# Fitting a minibinder to a halobacterial nucleotidyl transferase domain

An acidic protein surface with exposed hydrophobic side chains poses a double problem. A binder has to shield the nonpolar groups from water, while leaving each nearby charge and backbone polar group either solvated or paired. The site considered here, on a polymerase nucleotidyl transferase domain-containing protein from Halobacteria, spreads such a mixture over a helix, a short loop and a strand.

The target sequence is: MTTEYVTRRMSETADEALSDGAHETAASTFVERARSRHGDDVAELYVFGSTVRSEASGRSSDVDVLVVLRDDVEHDAVADSLRDIAYDVMLEYGPLVELHILSESTFERYRDEGNPFVRNVVAEGRAYA

The starting design, a helical minibinder of 85 residues, is: NEEEERFLEIIVPIAKERYLQIAKVNDPEHLKKKFLNDEKFQQKFIIKTLELNGAEEEAREFERKKKSELGKEIIEKLKEEIKKL

This is the structural model for those sequences.
């Protein structure tokens, strides 16, 4: 009964907006578009949090992304463009993409200082080139 | 009429709640600017929010009525609520 109920529930949510499949699709779509539009501006990109752990979390804050921007870019303009991509992905697939944006110099300083957030993202997250 | 009043009473609170959830996570000033200035974003936002809440019939009806007086009234009420934030 329990296994059958879970299987039936999963098949009833074939719309990936409410499943781990939807979260993975939203994450990969964000990454693809961010790299296509801003690849020359991005030094590093990580997906982390519940999406990487394959945990169900609902619709709010379900996809966490750290984007590290090269120091020589127009930081605010690129960040705004990345936020627009995140909103488009949300409207298409459902999961909310939470963006964390750091400059390359800030990221390296945090990494060198042992910053807990950066340390966790580097250790737990999935890196994209 | 009564159905139109119910439609307004269902959609605006649901959409506002979703907006508030998003505003807690991402840059609220950028979100507000995007929402208030982009008509297609407003329409798609309402439709997707209704779909995510299992309100599929309401989403289809809003899609059909988004340019009608009712659709415009829903959007304007939501925009007024967001401006207060």

All structures and binding outcomes described here are computed, and none comes from an experiment. Each mutant carries one replacement and is compared with the parent sequence, meaning the best design up to that point.

## I to L at position 10

With I to L at position 10, predicted binding is stronger, and the mutant becomes the parent sequence. Neither side chain, in the binder's first helix, makes steady contact with the target. Elsewhere, binder Q21 gains packing against target L96, binder I22 moves from target L96 to Y87, and binder H30 adds a hydrogen bond to the backbone of target D80. Binder V25 and F45 lose touch with target L96 and M90, respectively. Leucine suits a helix better than β-branched isoleucine, so the benefit may come indirectly from how this helix settles.

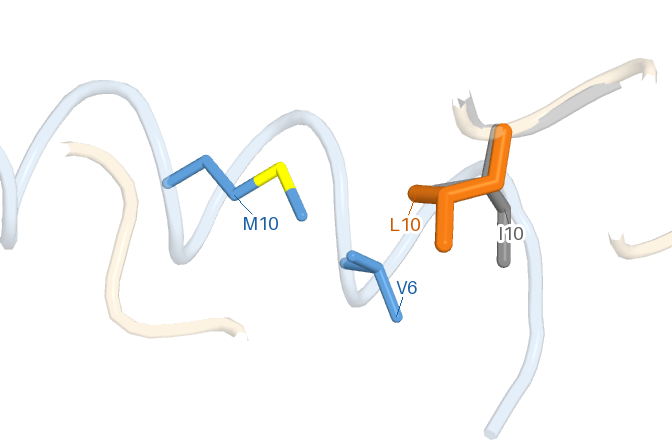
I to L at position 10 with target V6 and M10, the old binder laid onto the new pose; the old side chain is gray, the new one orange and target residues blue. Each close-up shows one of several predicted models, with close polar atoms joined by dashes; some don't hold up in repeat predictions, and the text doesn't count them.

## N to F at position 53

The replacement N to F at position 53 ranks lower than the parent sequence. The asparagine, in the third helix, has no steady target partner. Phenylalanine lies against target R9 and M10, and its backbone forms a hydrogen bond with target T13. However, the contacts that binder Q21, I22 and H30 gained alongside L10 disappear, suggesting that reaching this outlying patch compromises the fit at the main site.

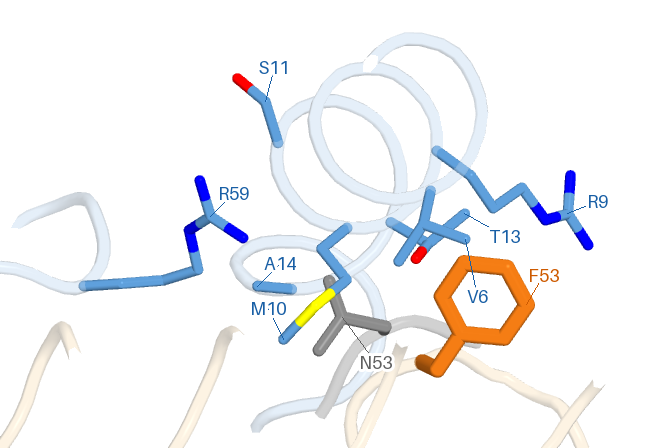
N to F at position 53, with target residues including R9, M10 and T13.

## L to K at position 31

Predicted binding is far weaker after L to K at position 31. In the second helix, binder L31 rests against target Y87 and hydrogen bonds to it through the backbone. Lysine still touches the ring but lacks that bond, and binder N26 also loses its packing there. The likely cost is a charged group in a place where leucine gives the tyrosine a compact, nonpolar cover.

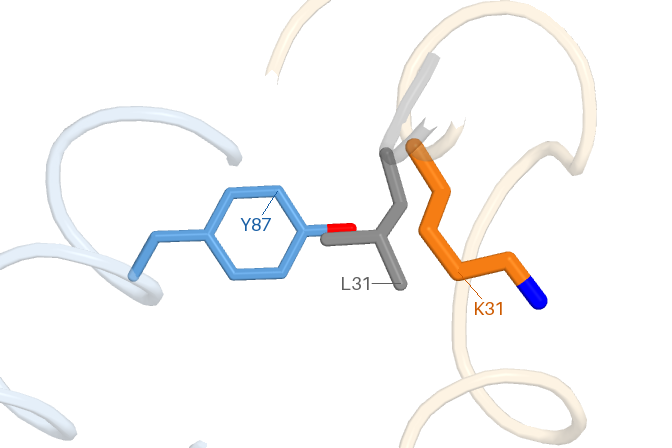
L to K at position 31, beside target Y87.

## N to Y at position 53

The mutant with N to Y at position 53 ranks worse. Where asparagine has no lasting contact, tyrosine meets target M10 and A14, and binder Q21, I22 and H30 give up the same interactions as with phenylalanine. Both aromatic rings appear to gain peripheral contact at the expense of the central interface.

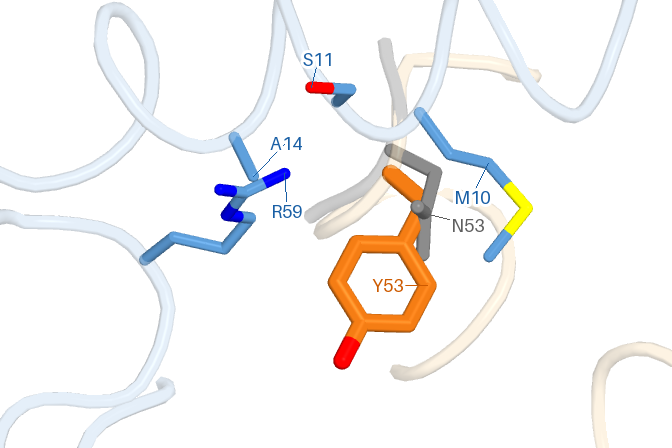
N to Y at position 53, with target M10, S11, A14 and R59.

## Q to R at position 21

Changing Q to R at position 21 leaves the ranking about the same, so the parent sequence is retained. This first-helix residue exchanges packing against target L96 for a salt bridge with target D15. Exposed ion pairs often yield little because water already solvates both charges well, which may explain the even trade.

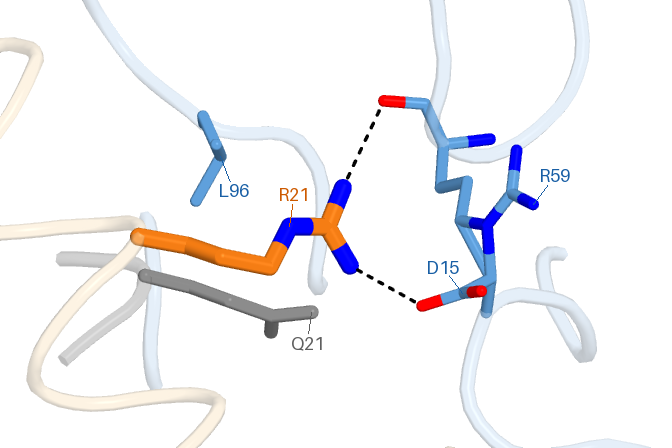
Q to R at position 21, with target D15, R59 and L96.

## Q to E at position 21

Predicted binding is essentially unchanged by Q to E at position 21, and glutamine stays. Glutamate leaves target L96 to pair with target R59, while binder V25 picks up contact with that leucine. Either charge can thus find a partner from this position without a net predicted gain.

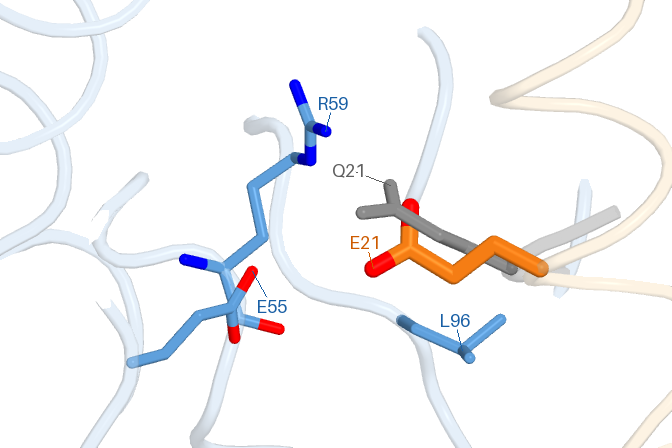
Q to E at position 21, with target E55, R59 and L96.

## R to N at position 18

The replacement R to N at position 18 is expected to reduce affinity. From the first helix, arginine donates hydrogen bonds to the backbone of target M90 and G94, where the target helix gives way to a loop. Asparagine only grazes target M10, and binder H30 and L31 lose interactions with target Y87. Binder D27 also comes close to the like charge of target D80. Carbonyls at a helix end suit a long, positive donor, and asparagine is probably too short to reach them.

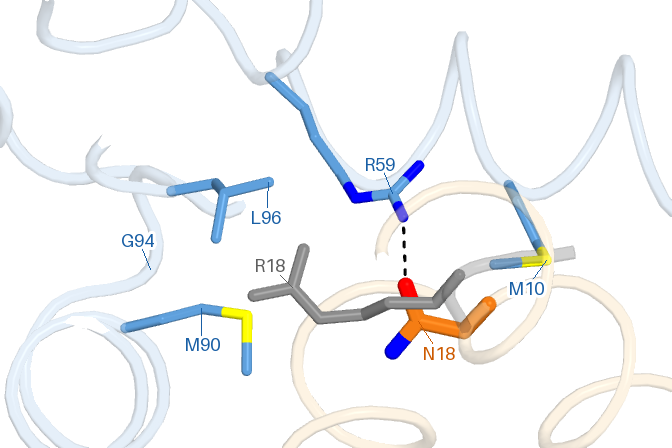
R to N at position 18, with target residues including M10, M90 and G94.

## F to A at position 41

Making the change F to A at position 41 is predicted to destabilize the complex. The phenylalanine, in the third helix, spans target Y87 and L91, whereas alanine scarcely reaches the leucine. Binder D27 and H30 also lose their packing against target R83. A new salt bridge from binder K34 to target D88 apparently cannot repay the lost hydrophobic burial.

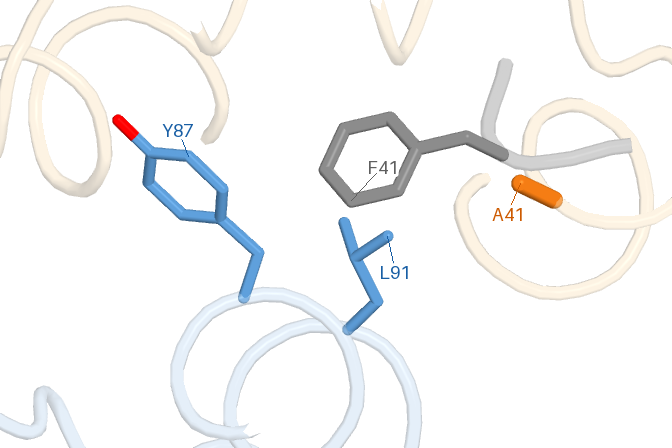
F to A at position 41, with target Y87 and L91.

## Q to H at position 21

With Q to H at position 21, the design ranks lower. Histidine gives up target L96 and merely brushes target S60 and D62. Binder L31 and K34 lose interactions with target Y87, although the lysine gains a salt bridge to target D84. Arginine and glutamate also leave the leucine without penalty, so the likelier causes are the lack of a substitute partner and the loosening around the tyrosine.

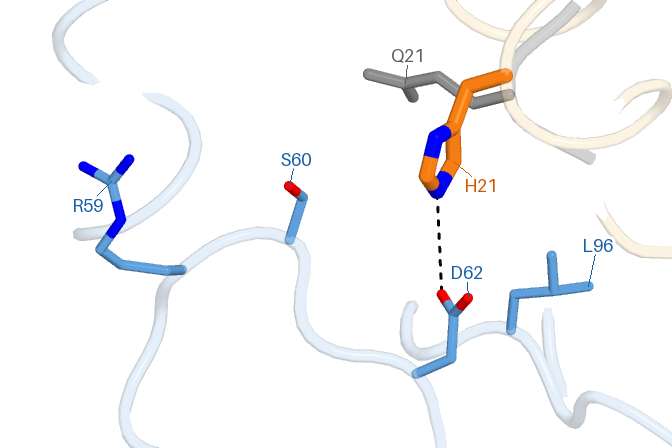
Q to H at position 21, with target R59, S60, D62 and L96.

## E to Y at position 9

The mutant carrying E to Y at position 9 ranks far worse. The glutamate, in the first helix, has no steady target contact, and the mutant cannot be placed on the target with any confidence. Contacts therefore do not explain the result.

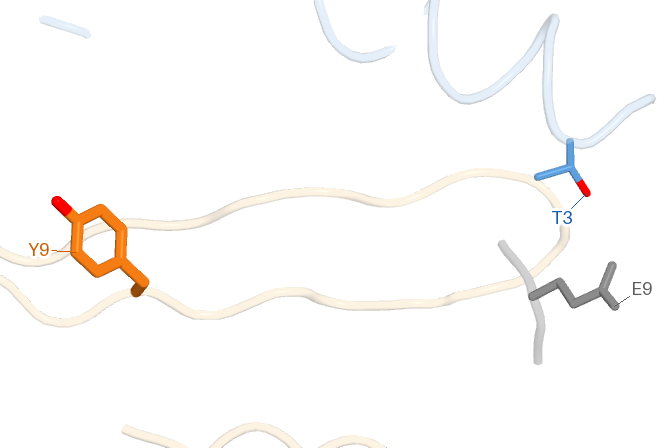
E to Y at position 9 with target T3, the mutant laid onto the earlier design's pose.

## V to E at position 25

Replacing V to E at position 25 is expected to reduce affinity sharply. Valine, at the end of the first helix, sits against target E98 on the strand. In the mutant the binder adopts a different pose, with the glutamate against target G94 and P95. Repulsion between the two carboxylates plausibly makes the original arrangement unfavorable.

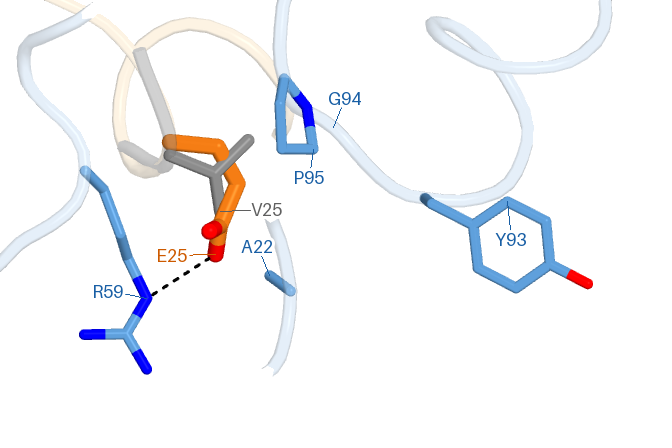
V to E at position 25 with target residues including Y93, G94 and P95, the old binder laid onto the new pose.

## F to L at position 41

Predicted binding is weaker with F to L at position 41. Leucine keeps contact with target L91 but not Y87. The pose shifts, and binder R18 loses its hydrogen bond to target G94. Together with the alanine mutant, this suggests that the position needs the reach and flat face of a ring as well as hydrophobicity.

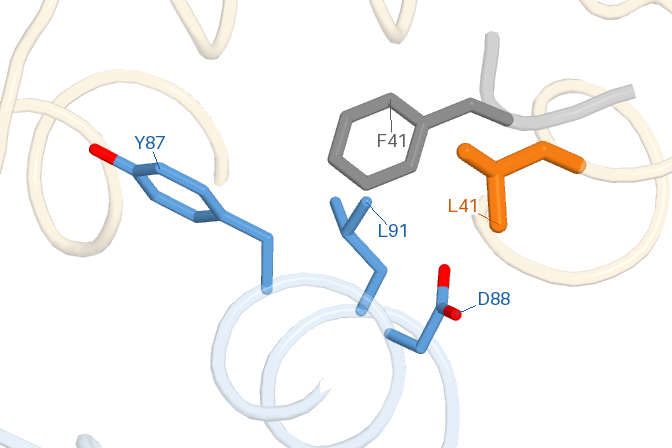
F to L at position 41, with target Y87, D88 and L91.

## F to W at position 45

The replacement F to W at position 45 ranks lower. Phenylalanine in the third helix touches target L91, and tryptophan extends this contact to target M90. Meanwhile binder L31 loses its backbone hydrogen bond to target Y87, and binder K34 loses its packing on that ring. The larger indole may nudge the second helix out of its preferred fit.

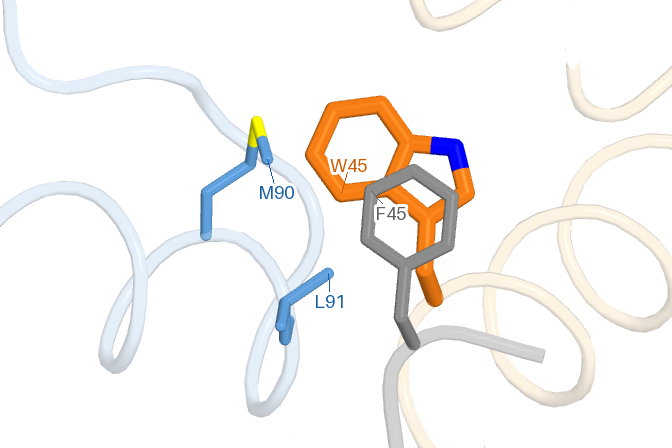
F to W at position 45, with target M90 and L91.

## F to Y at position 45

Changing F to Y at position 45 is predicted to destabilize the complex. Tyrosine preserves the contact with target L91, but binder Q21 leaves target L96, binder I22 leaves target Y87, and binder H30 loses its bond to the backbone of target D80. Since tyrosine and tryptophan both add bulk and a polar group, this position may have little tolerance for such additions.

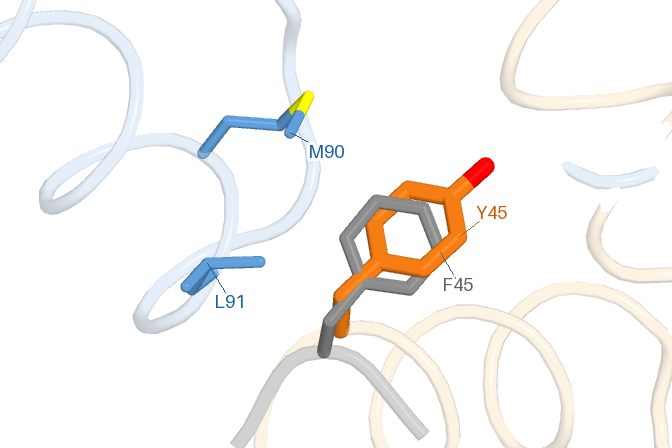
F to Y at position 45, with target M90 and L91.

## H to K at position 30

After H to K at position 30, the design ranks worse. Histidine in the second helix nestles among target D80, R83 and Y87, with hydrogen bonds to target D84 and the D80 backbone. Lysine ends up in a different binding pose, touching target L96 and forming a salt bridge with target D62. A cation might seem suited to the original acidic neighborhood, but the shape and bonding geometry of the imidazole appear to matter more.

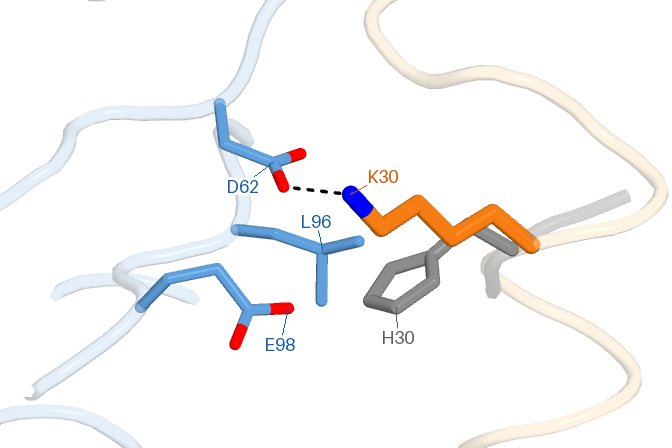
H to K at position 30 with target D62, L96 and E98, the old binder laid onto the new pose.

## E to K at position 5

The replacement E to K at position 5 is expected to enhance affinity, and it joins L10 in the parent sequence. Neither residue at this first-helix position contacts the target steadily, so direct interactions offer no explanation. One possibility is that reversing the charge improves long-range electrostatics with the acidic target.

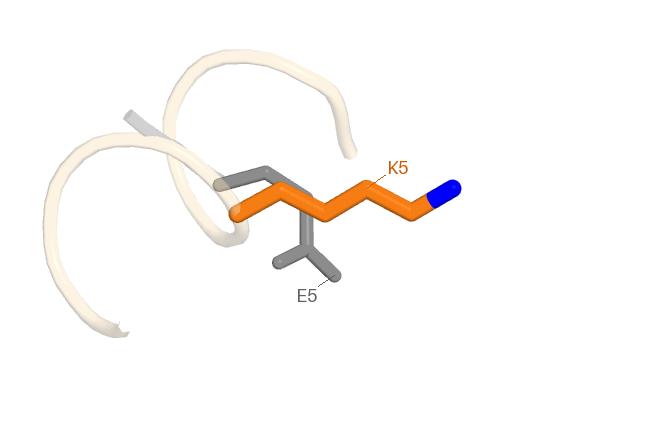
E to K at position 5, with no target residue near enough to be drawn.

## N to T at position 26

The mutant with N to T at position 26 ranks higher and becomes the parent sequence, keeping K5 and L10. In the loop between the first two helices, asparagine touches target Y87 and hydrogen bonds to the backbone of target V97. Threonine directs both its packing and its hydrogen bond to the tyrosine. Binder D27 loses a salt bridge to target R83 and a backbone hydrogen bond to target Y87. The close fit of a small side chain bearing both methyl and hydroxyl groups seems to outweigh these losses.

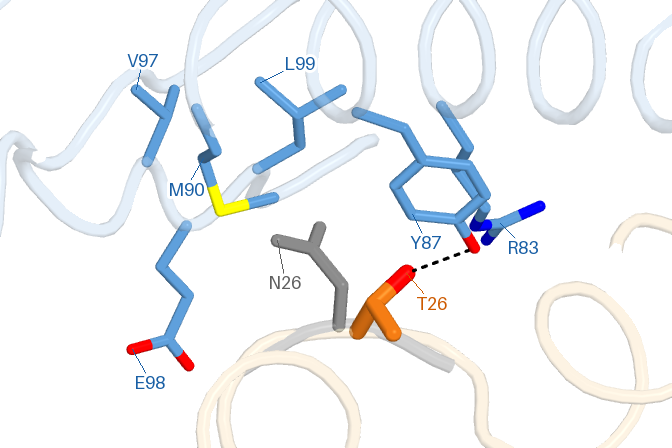
N to T at position 26, with target residues including R83, Y87 and V97.

## L to N at position 52

With L to N at position 52, predicted binding stays about level, and leucine is kept. Leucine in the third helix lies against target G94, whereas asparagine hydrogen bonds to the backbone of target L91. Binder H30 trades its hydrogen bonds with target D80 and D84 for one with target Y87. The exposed backbone at this edge seems to accept either nonpolar cover or a polar partner.

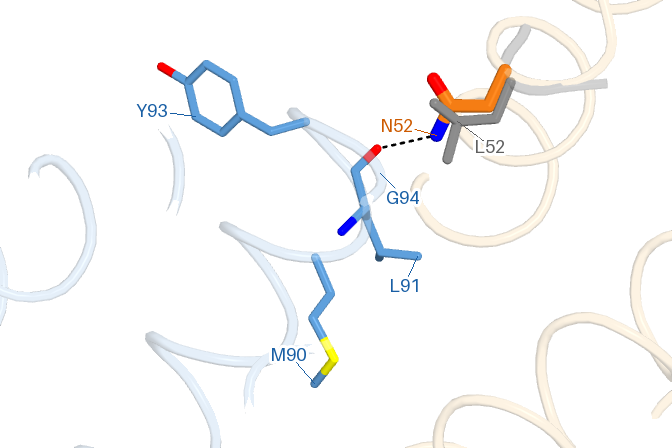
L to N at position 52, with target M90, L91, Y93 and G94.

## The resulting design and what the target favors

The best design combines I to L at position 10, E to K at position 5 and N to T at position 26. It ranks far higher than the start, and its interface is predicted with confidence.

Its sequence is: NEEEKRFLELIVPIAKERYLQIAKVTDPEHLKKKFLNDEKFQQKFIIKTLELNGAEEEAREFERKKKSELGKEIIEKLKEEIKKL

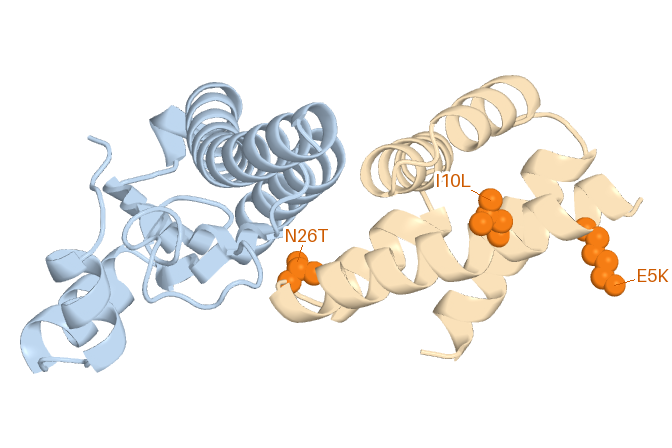
The whole final complex, with the target pale blue, the binder pale orange and the side chains that differ from the start as orange spheres.

The predictions favor a binder that surrounds target Y87 and covers the neighboring M90 and L91. Binder I22, L31, F41 and F45 supply the nonpolar surface, with phenylalanine preferred at 41 and 45 over the alternatives tried, and binder T26 adds a compact hydrogen-bonding group. Around this center, they favor arginine at 18 to reach the target backbone, histidine at 30 beside target D80 and D84, and uncharged valine at 25 against target E98. In the final model, binder K34 pairs with target D84, and binder K44 with target D88 and E92.

Binder positions 21 and 52 accept some polar replacements, though histidine at 21 is disfavored. Away from direct contact, the predictions prefer lysine at 5, leucine at 10 and glutamate over tyrosine at 9. They weigh against aromatic rings at 53, smaller side chains at 18 or 41 and larger ones at 45. Within the interface, they weigh most heavily against lysine at 31 and glutamate at 25, each of which puts a charge in place of a nonpolar contact.